# Minibinder edits against an Actinomycetes PadR-domain protein

The target was the transcription regulator PadR N-terminal domain-containing protein from Actinomycetes.

Target sequence: MSEPSEAEWLRGALPFLALLTLRDGALHGYAIAQRLEELSLFGLKVGTLYPVLNRLESQDLVRAEWVAGDGGPGRKQYALTDAGRTRLDSMSDAWGDFASRMAAAIAPTTTRSTR

Starting binder sequence: PPPLSRAEARYLLRALRRSPLPEVREFFRESDDEDLMRAATEADFSGFSSATIEGMMARLANFAEETEDERAAELAERFLELAYEELKRRRRAA

A model of the two together, with the target as the first chain:
């Protein structure tokens, strides 16, 4: 279970993390939630994920479609658009820079980030 | 999360079946009423395949986001969580 401050950070990062789960292909909403839990990013209610996915769709960063199931009602599948992949790459670079600066700021004066 | 009461489940199912979202309305009108009631009130999803439960989750989420009925939205979110817990139980059992 996440500490209160970690949960706050995860909530702010959820759009980025959702895009990240789709990097290697389309997924249904449940699979996205499972991927997030496997990354030890649990503690968020699954109901908070779907509004994020809908917002990403409205921004044309993901596309969603109902895909026929095994003879039953379809499931909603999500995939990155070209814009979504570009955004994911940009956010990944930005996160790397941010993480390096935070690590440097937190570290004792005898330890610094290299390159 | 606790299951819904029978009154809560009836209220929610009525709202779902009247949803302006076709994918929500059609799913809940076509699904078996007793299967839906057991799922909502007893967390007993035995009437639904895992794939169907996944589709139910997406529909409940879309309904909760779009409806102006705050009570129905809250109940839909609770039902959504029950569905998610069921899929997790099935994966652990597999």
């Amino acid at each position: 279970m996440s500490e209160p401050s970690e949960a706050e950070w995860l909530r702010g990062a959820l759009p980025f993390l959702a895009l990240l789960t789709l990097r290697d292909g389309a997924l249904h909403g449940y699979a996205i939630a499972q991927r997030l839990e496997e990354l030890s990013l649990f503690g968020l209610k699954v109901g908070t994920l779907y509004p994020v996915l809908n917002r990403l769709e409205s921004q044309d960063l993901v596309r969603a479609e109902w895909v026929a199931g095994d003879g039953g009602p379809g499931r909603k599948q999500y995939a990155l658009t070209d814009a979504g992949r570009t955004r994911l790459d940009s956010m990944s670079d930005a996160w790397g820079d941010f993480a390096s600066r935070m690590a440097a700021a937190i570290a004792p004066t005898t330890t610094r980030s290299t390159r | 999360p606790p299951p819904l009461s029978r009154a809560e489940a009836r209220y929610l199912l009525r709202a779902l079946r009247r949803s302006p979202l076709p994918e929500v309305r059609e799913f809940f009108r076509e699904s078996d009423d007793e299967d839906l009631m057991r799922a909502a009130t007893e967390a007993d999803f035995s009437g639904f395949s895992s794939a169907t439960i996944e589709g139910m989750m997406a529909r409940l989420a879309n309904f909760a986001e779009e409806t102006e009925d705050e009570r129905a939205a809250e109940l839909a979110e609770r039902f959504l969580e029950l569905a998610y817990e069921e899929l997790k139980r099935r994966r652990r059992a597999a």

All structures described here, and all gains, losses and ties in binding, were computed rather than measured.

## Binder helices 4 and 5 along the target surface

Trial 1 made L80F, E81I and Y84N. Their predicted effect was to reduce binding sharply relative to the template, meaning the best design so far, here the starting binder. On binder helix 5, L80 had rested against target V46 and Y50, E81 had hydrogen-bonded to the backbone of target V46 and G47, and Y84 had covered target Y30, A33 and V46 while bonding to E37. Isoleucine has no polar side chain and asparagine is much smaller than tyrosine, but the variant could not be placed reliably, so the cause stayed uncertain.

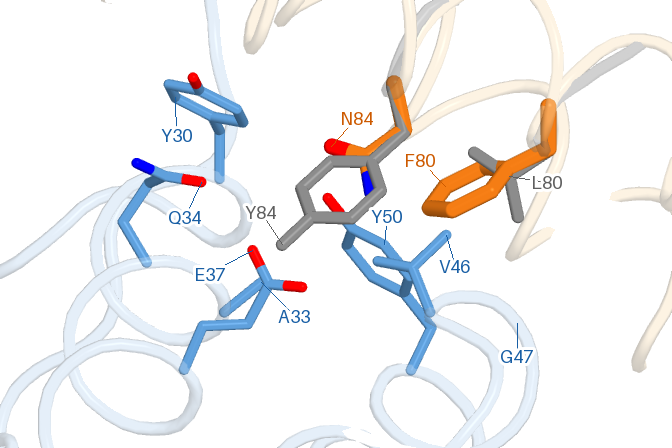
Y84N and L80F laid onto the earlier pose near target Y30, E37, V46 and Y50, with old side chains gray, new ones orange and target residues blue. Throughout, dashed lines are the polar contacts of just the one model drawn; the description keeps to bonds found in a majority of the models.

Trial 2 paired R59K with Y84F, and the variant seemed, as modelled, to bind less strongly than the template. Binder K59 still lay against target W66 but lacked arginine's hydrogen bond to the G74 backbone. Binder F84 kept the ring contacts but, without a hydroxyl, lost the bond to target E37. Either missing bond may have outweighed a new salt bridge from binder R91 to target E38.

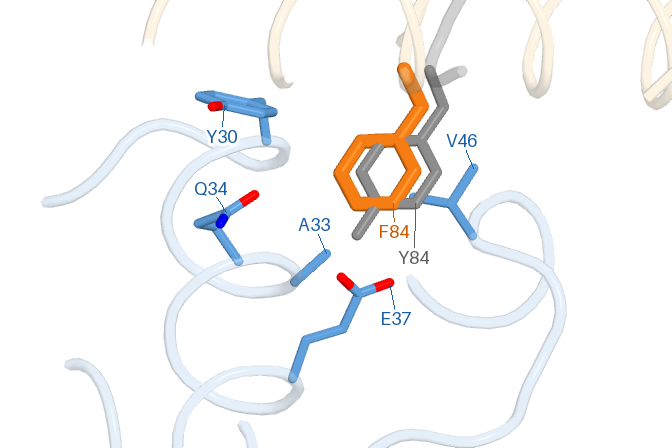
Y84F beside target Y30, A33, E37 and V46.

In trial 3, L87A and R91V were predicted to leave the binder less able to bind. Both binder positions touched target Y30 before and after, although the backbone hydrogen bond from position 87 disappeared. The shorter side chains probably covered the tyrosine less fully.

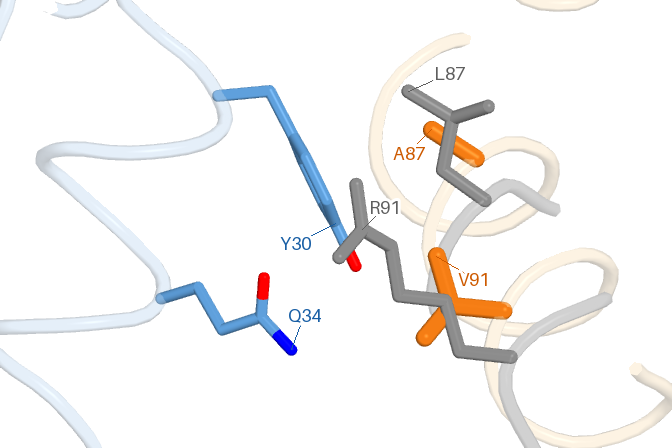
L87A and R91V near target Y30 and Q34.

With E65V and L80M in trial 4, computed engagement of the target waned. Binder E65 had contacted target P51 and hydrogen-bonded to N54, whereas valine only grazed N54. Binder M80 retained target Y50 but lost V46, and binder N62 switched its hydrogen bond from target N54 to K76. Either edit could have been responsible.

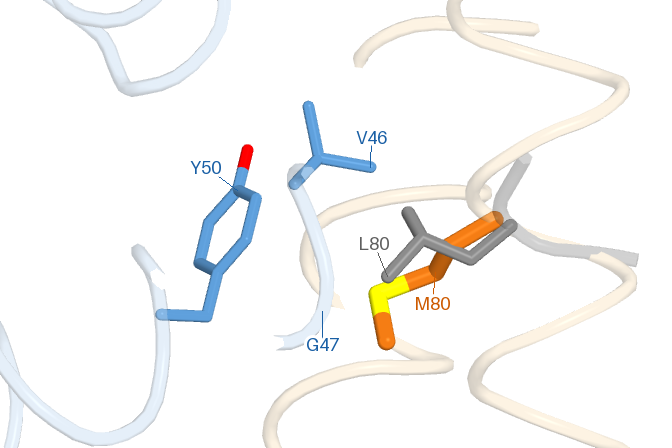
L80M beside target V46, G47 and Y50.

Trial 5 introduced A51W and E54I, and binding was expected to fall far below the template's. Binder A51 had only brushed target R75, while binder E54 had formed a salt bridge with it and leaned on target Y30. No dependable complex emerged. Crowding by tryptophan, perhaps compounded by the lost charge, was one possible reason.

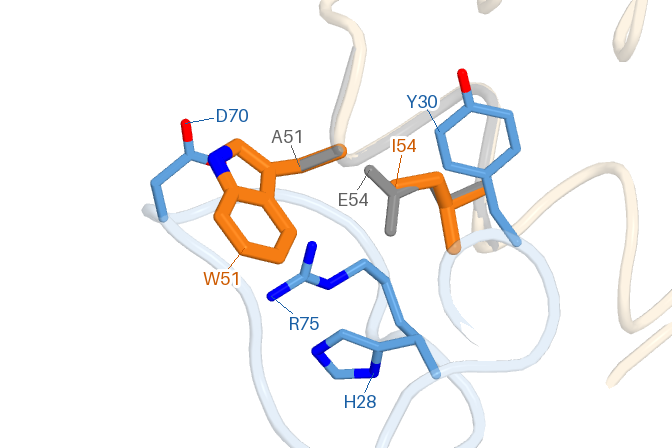
A51W and E54I overlaid on the earlier pose, with target H28, Y30, D70 and R75.

Trial 6 combined E23M, A58R and E65L, whose computed effect was a large reduction in binding. Binder E23 and A58 had both touched target W66, and binder E65 had bonded to target N54. The new arrangement was unresolved, but leucine could not supply that bond, and arginine may have brought unwelcome positive charge toward target R75 and K76.

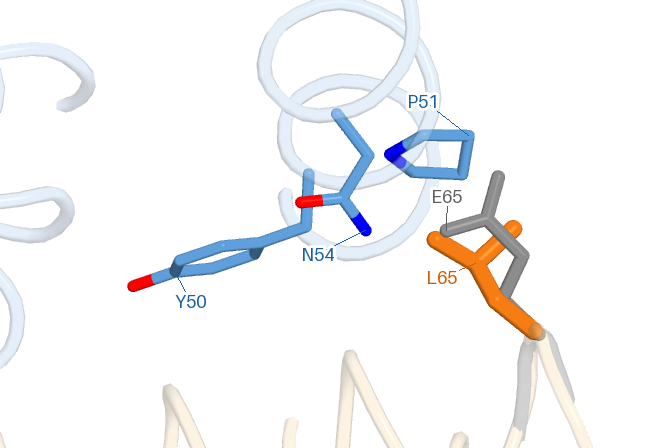
E65L overlaid on the earlier pose near target Y50, P51 and N54.

The trial 7 variant, G55Y, E65Q and Y84G, appeared in the prediction to bind far less strongly than the template. Binder G55 had sat at the edge of contact with target W66, G74 and R75, where a tyrosine might not fit. Glycine at binder position 84 removed the ring that had lain against target Y30 and V46. Without a trustworthy structure, these explanations remained tentative.

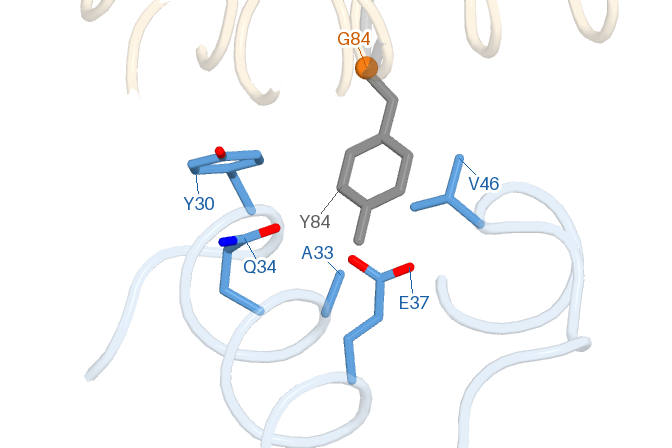
Y84G laid onto the earlier pose among target Y30, A33, E37 and V46.

In trial 8, R59L, E65R and L80F were predicted to leave the binder much less able to bind. Leucine could not reproduce binder R59's side-chain bonding to the target G74 backbone, E65R reversed a charge beside target N54, and L80F added bulk by target V46 and Y50. The binding geometry was uncertain, and the starting design remained the template.

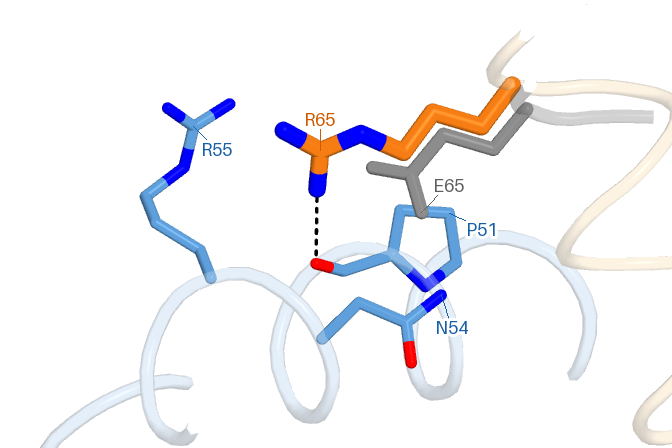
E65R near target P51, N54 and R55.

## Target R75, K76 and the tyrosines Y30 and Y50

With F27G, A58D and K88I in trial 9, predicted engagement intensified. Binder D58 kept alanine's contact with target W66 and also reached K76, hydrogen-bonding to its backbone. The other edits shed contacts: binder G27 no longer held target P73, and I88 gave up the salt bridge to target E37. Binder N62 also lost its bond to target N54. An aspartate accepting a backbone hydrogen bond in a basic neighbourhood was a plausible source of the gain, though it was not tested alone. All three edits entered the template.

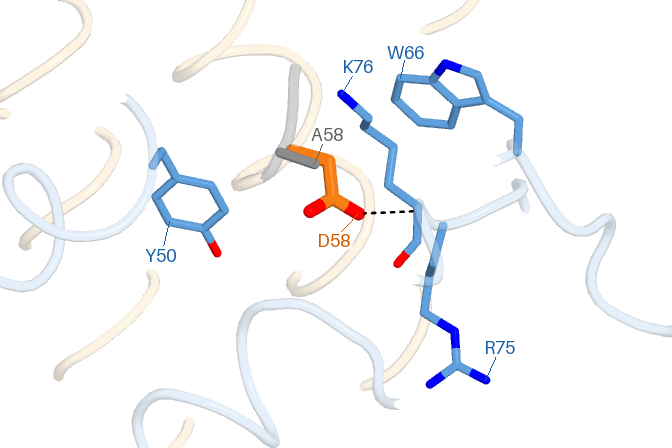
A58D among target Y50, W66, R75 and K76.

Trial 10 made E54L and L87M, and binding was expected to stay about level with the template. Binder L54 still lay against target Y30 and R75 without the salt bridge, and binder M87 stayed on Y30. Binder D58 picked up a salt bridge to target R75, which may have compensated, while binder M57 lost contact with target V46 and Y50. Neither edit was kept.

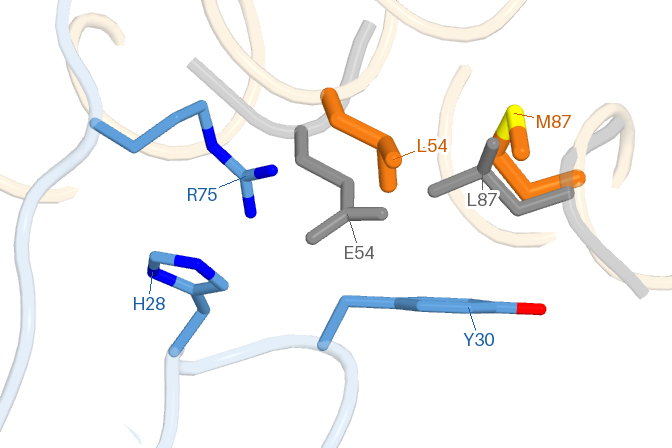
E54L and L87M near target H28, Y30 and R75.

Trial 11 tested M57I and R91S, and their modelled effect was to reduce binding greatly. Branched isoleucine retained target Y50 but lost methionine's contact with V46. In this template binder R91 had hydrogen-bonded to target Q34, whereas serine merely skimmed Y30. Lost reach at either site may have mattered more than a new bond from binder D58 to target Y50, and the template stayed as it was.

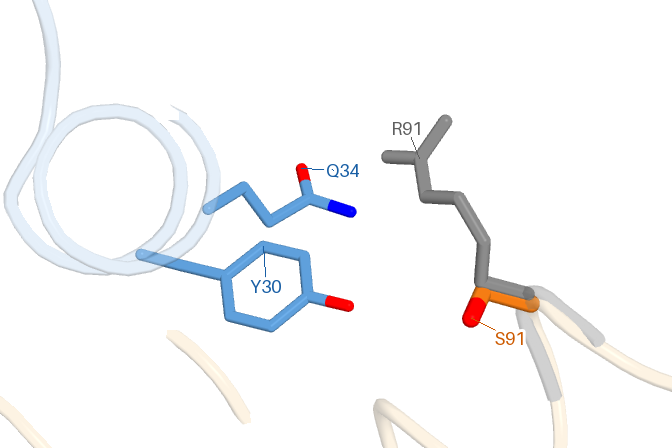
R91S beside target Y30 and Q34.

The trial 12 variant, A51D and L80F, seemed by computation to bind more strongly than the template. Binder D51 added a salt bridge to target R75, which alanine had only touched. Binder F80 kept target V46 and Y50 and extended onto G47, where the absence of a side chain may have left room for a flat ring. Binder M57 lost target V46, and binder E81 lost its bond to the target G47 backbone. Both edits were carried forward, their separate shares unknown. The result suggested that the losses in trials 1 and 8 arose from the accompanying edits or the earlier template rather than from L80F as such.

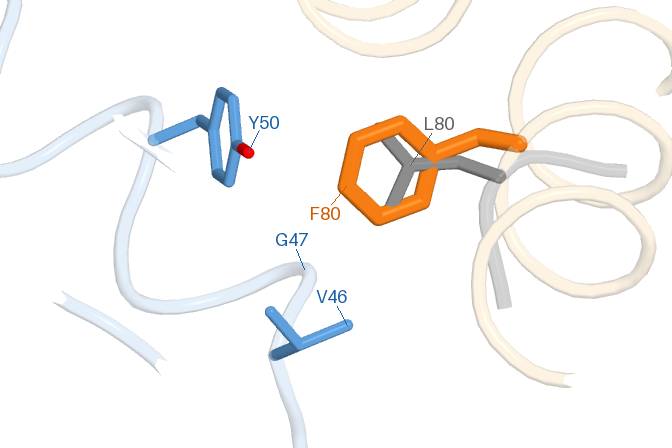
L80F against target V46, G47 and Y50.

## Target W66, N54 and the loop at P73

With E23P and N62D in trial 13, modelled engagement strengthened. Binder P23 rested on target W66, as glutamate had. Binder N62 had made only glancing contacts in the template, but D62 hydrogen-bonded to target N54 and formed a salt bridge with K76. Adding charge with almost no change in size probably suited this spot, although proline may also have contributed. Both edits joined the template.

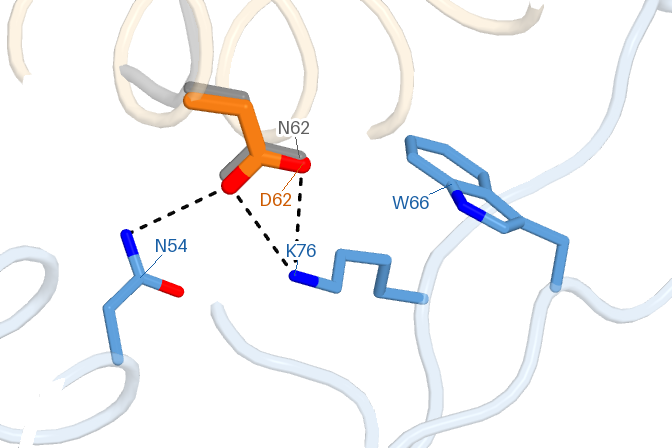
N62D near target N54, W66 and K76.

Trial 14 introduced R59G and D62E, and binding was expected to drop steeply from the template's level. Binder R59 had lain along target W66 and P73 and bonded to the backbone of P73 and G74. Glycine removed that side chain, while the longer glutamate may have fitted poorly between target N54 and K76. No reliable placement was found to check either idea.

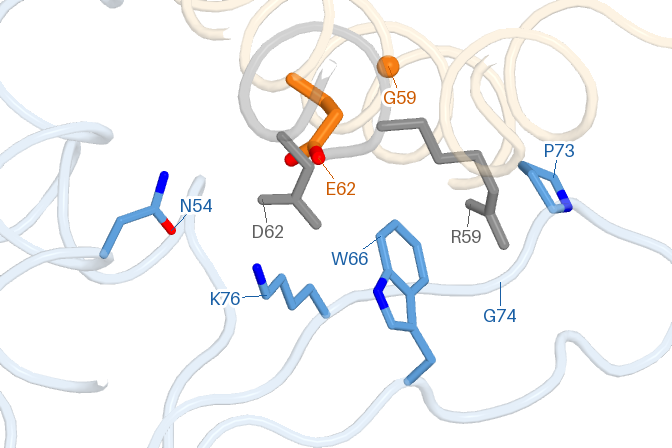
R59G and D62E with target N54, W66, P73, G74 and K76.

In trial 15, P23A and R59G were predicted to leave the binder far less able to bind. Both replaced residues had touched target W66, and the variant's position was again uncertain. R59G was common to this trial and the previous one, making it the likelier cause, perhaps through lost loop contacts or through glycine loosening binder helix 4.

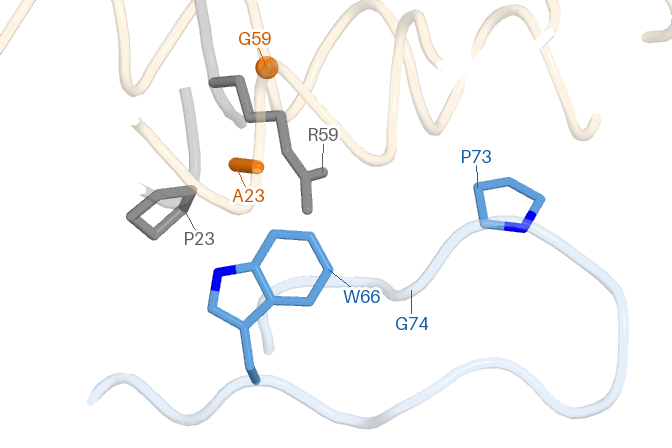
P23A and R59G near target W66, P73 and G74.

## The target helix bearing Y30, Q34 and E37

With Y84L and L87H in trial 16, predicted engagement waned sharply. Binder Y84 had packed against target Y30 and V46 while hydrogen-bonding to Q34 and E37, a dual role that leucine cannot fill. Histidine put a more polar group where binder L87 had met target Y30. The new contacts could not be established, and neither edit was retained.

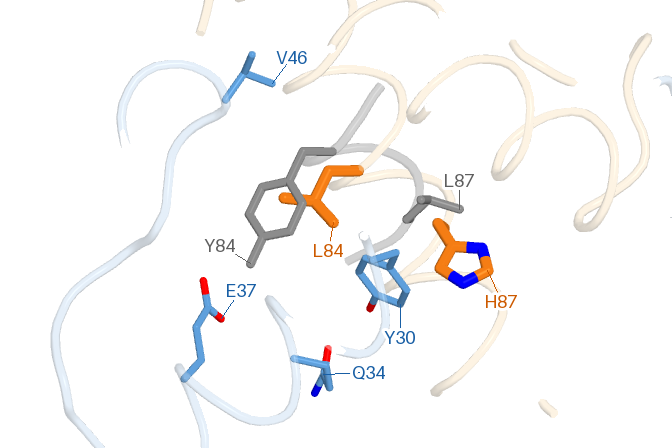
Y84L and L87H among target Y30, Q34, E37 and V46.

## The whole interface

The best design came from trial 13 and carried E23P, F27G, A51D, A58D, N62D, L80F and K88I. It was predicted to bind far better than the start, with a confidently modelled interface.

Final binder sequence: PPPLSRAEARYLLRALRRSPLPPVREGFRESDDEDLMRAATEADFSGFSSDTIEGMMDRLADFAEETEDERAAELAERFFELAYEELIRRRRAA

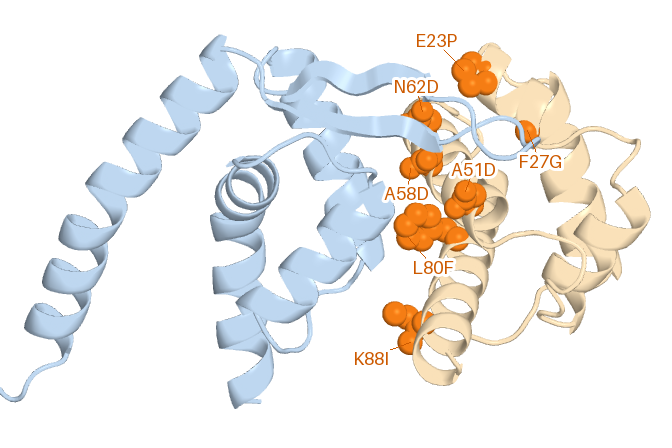
The final complex, with the target pale blue, the binder pale orange and side chains that differ from the start as orange spheres.

The predictions favored short acidic side chains along binder helix 4: D51 facing target R75 (despite the like charge of nearby D70), D58 at the target K76 backbone, and D62 between target N54 and K76. They also favored nonpolar cover, with binder M57 and F80 on target Y50, L87 on target Y30 and P23 on target W66. Binder R59, E65, Y84 and R91 combined packing with hydrogen bonds, to the target's P73–G74 backbone, N54, Q34 and E37, and Q34 respectively.

The predictions disfavored every variant that replaced one of those four residues, as well as those with bulky side chains at binder positions 51, 55 or 58. The salt bridges from binder E54 and K88 appeared dispensable in the combinations of trials 10 and 9. Because edits always came in groups, each of these single-position preferences remained an inference.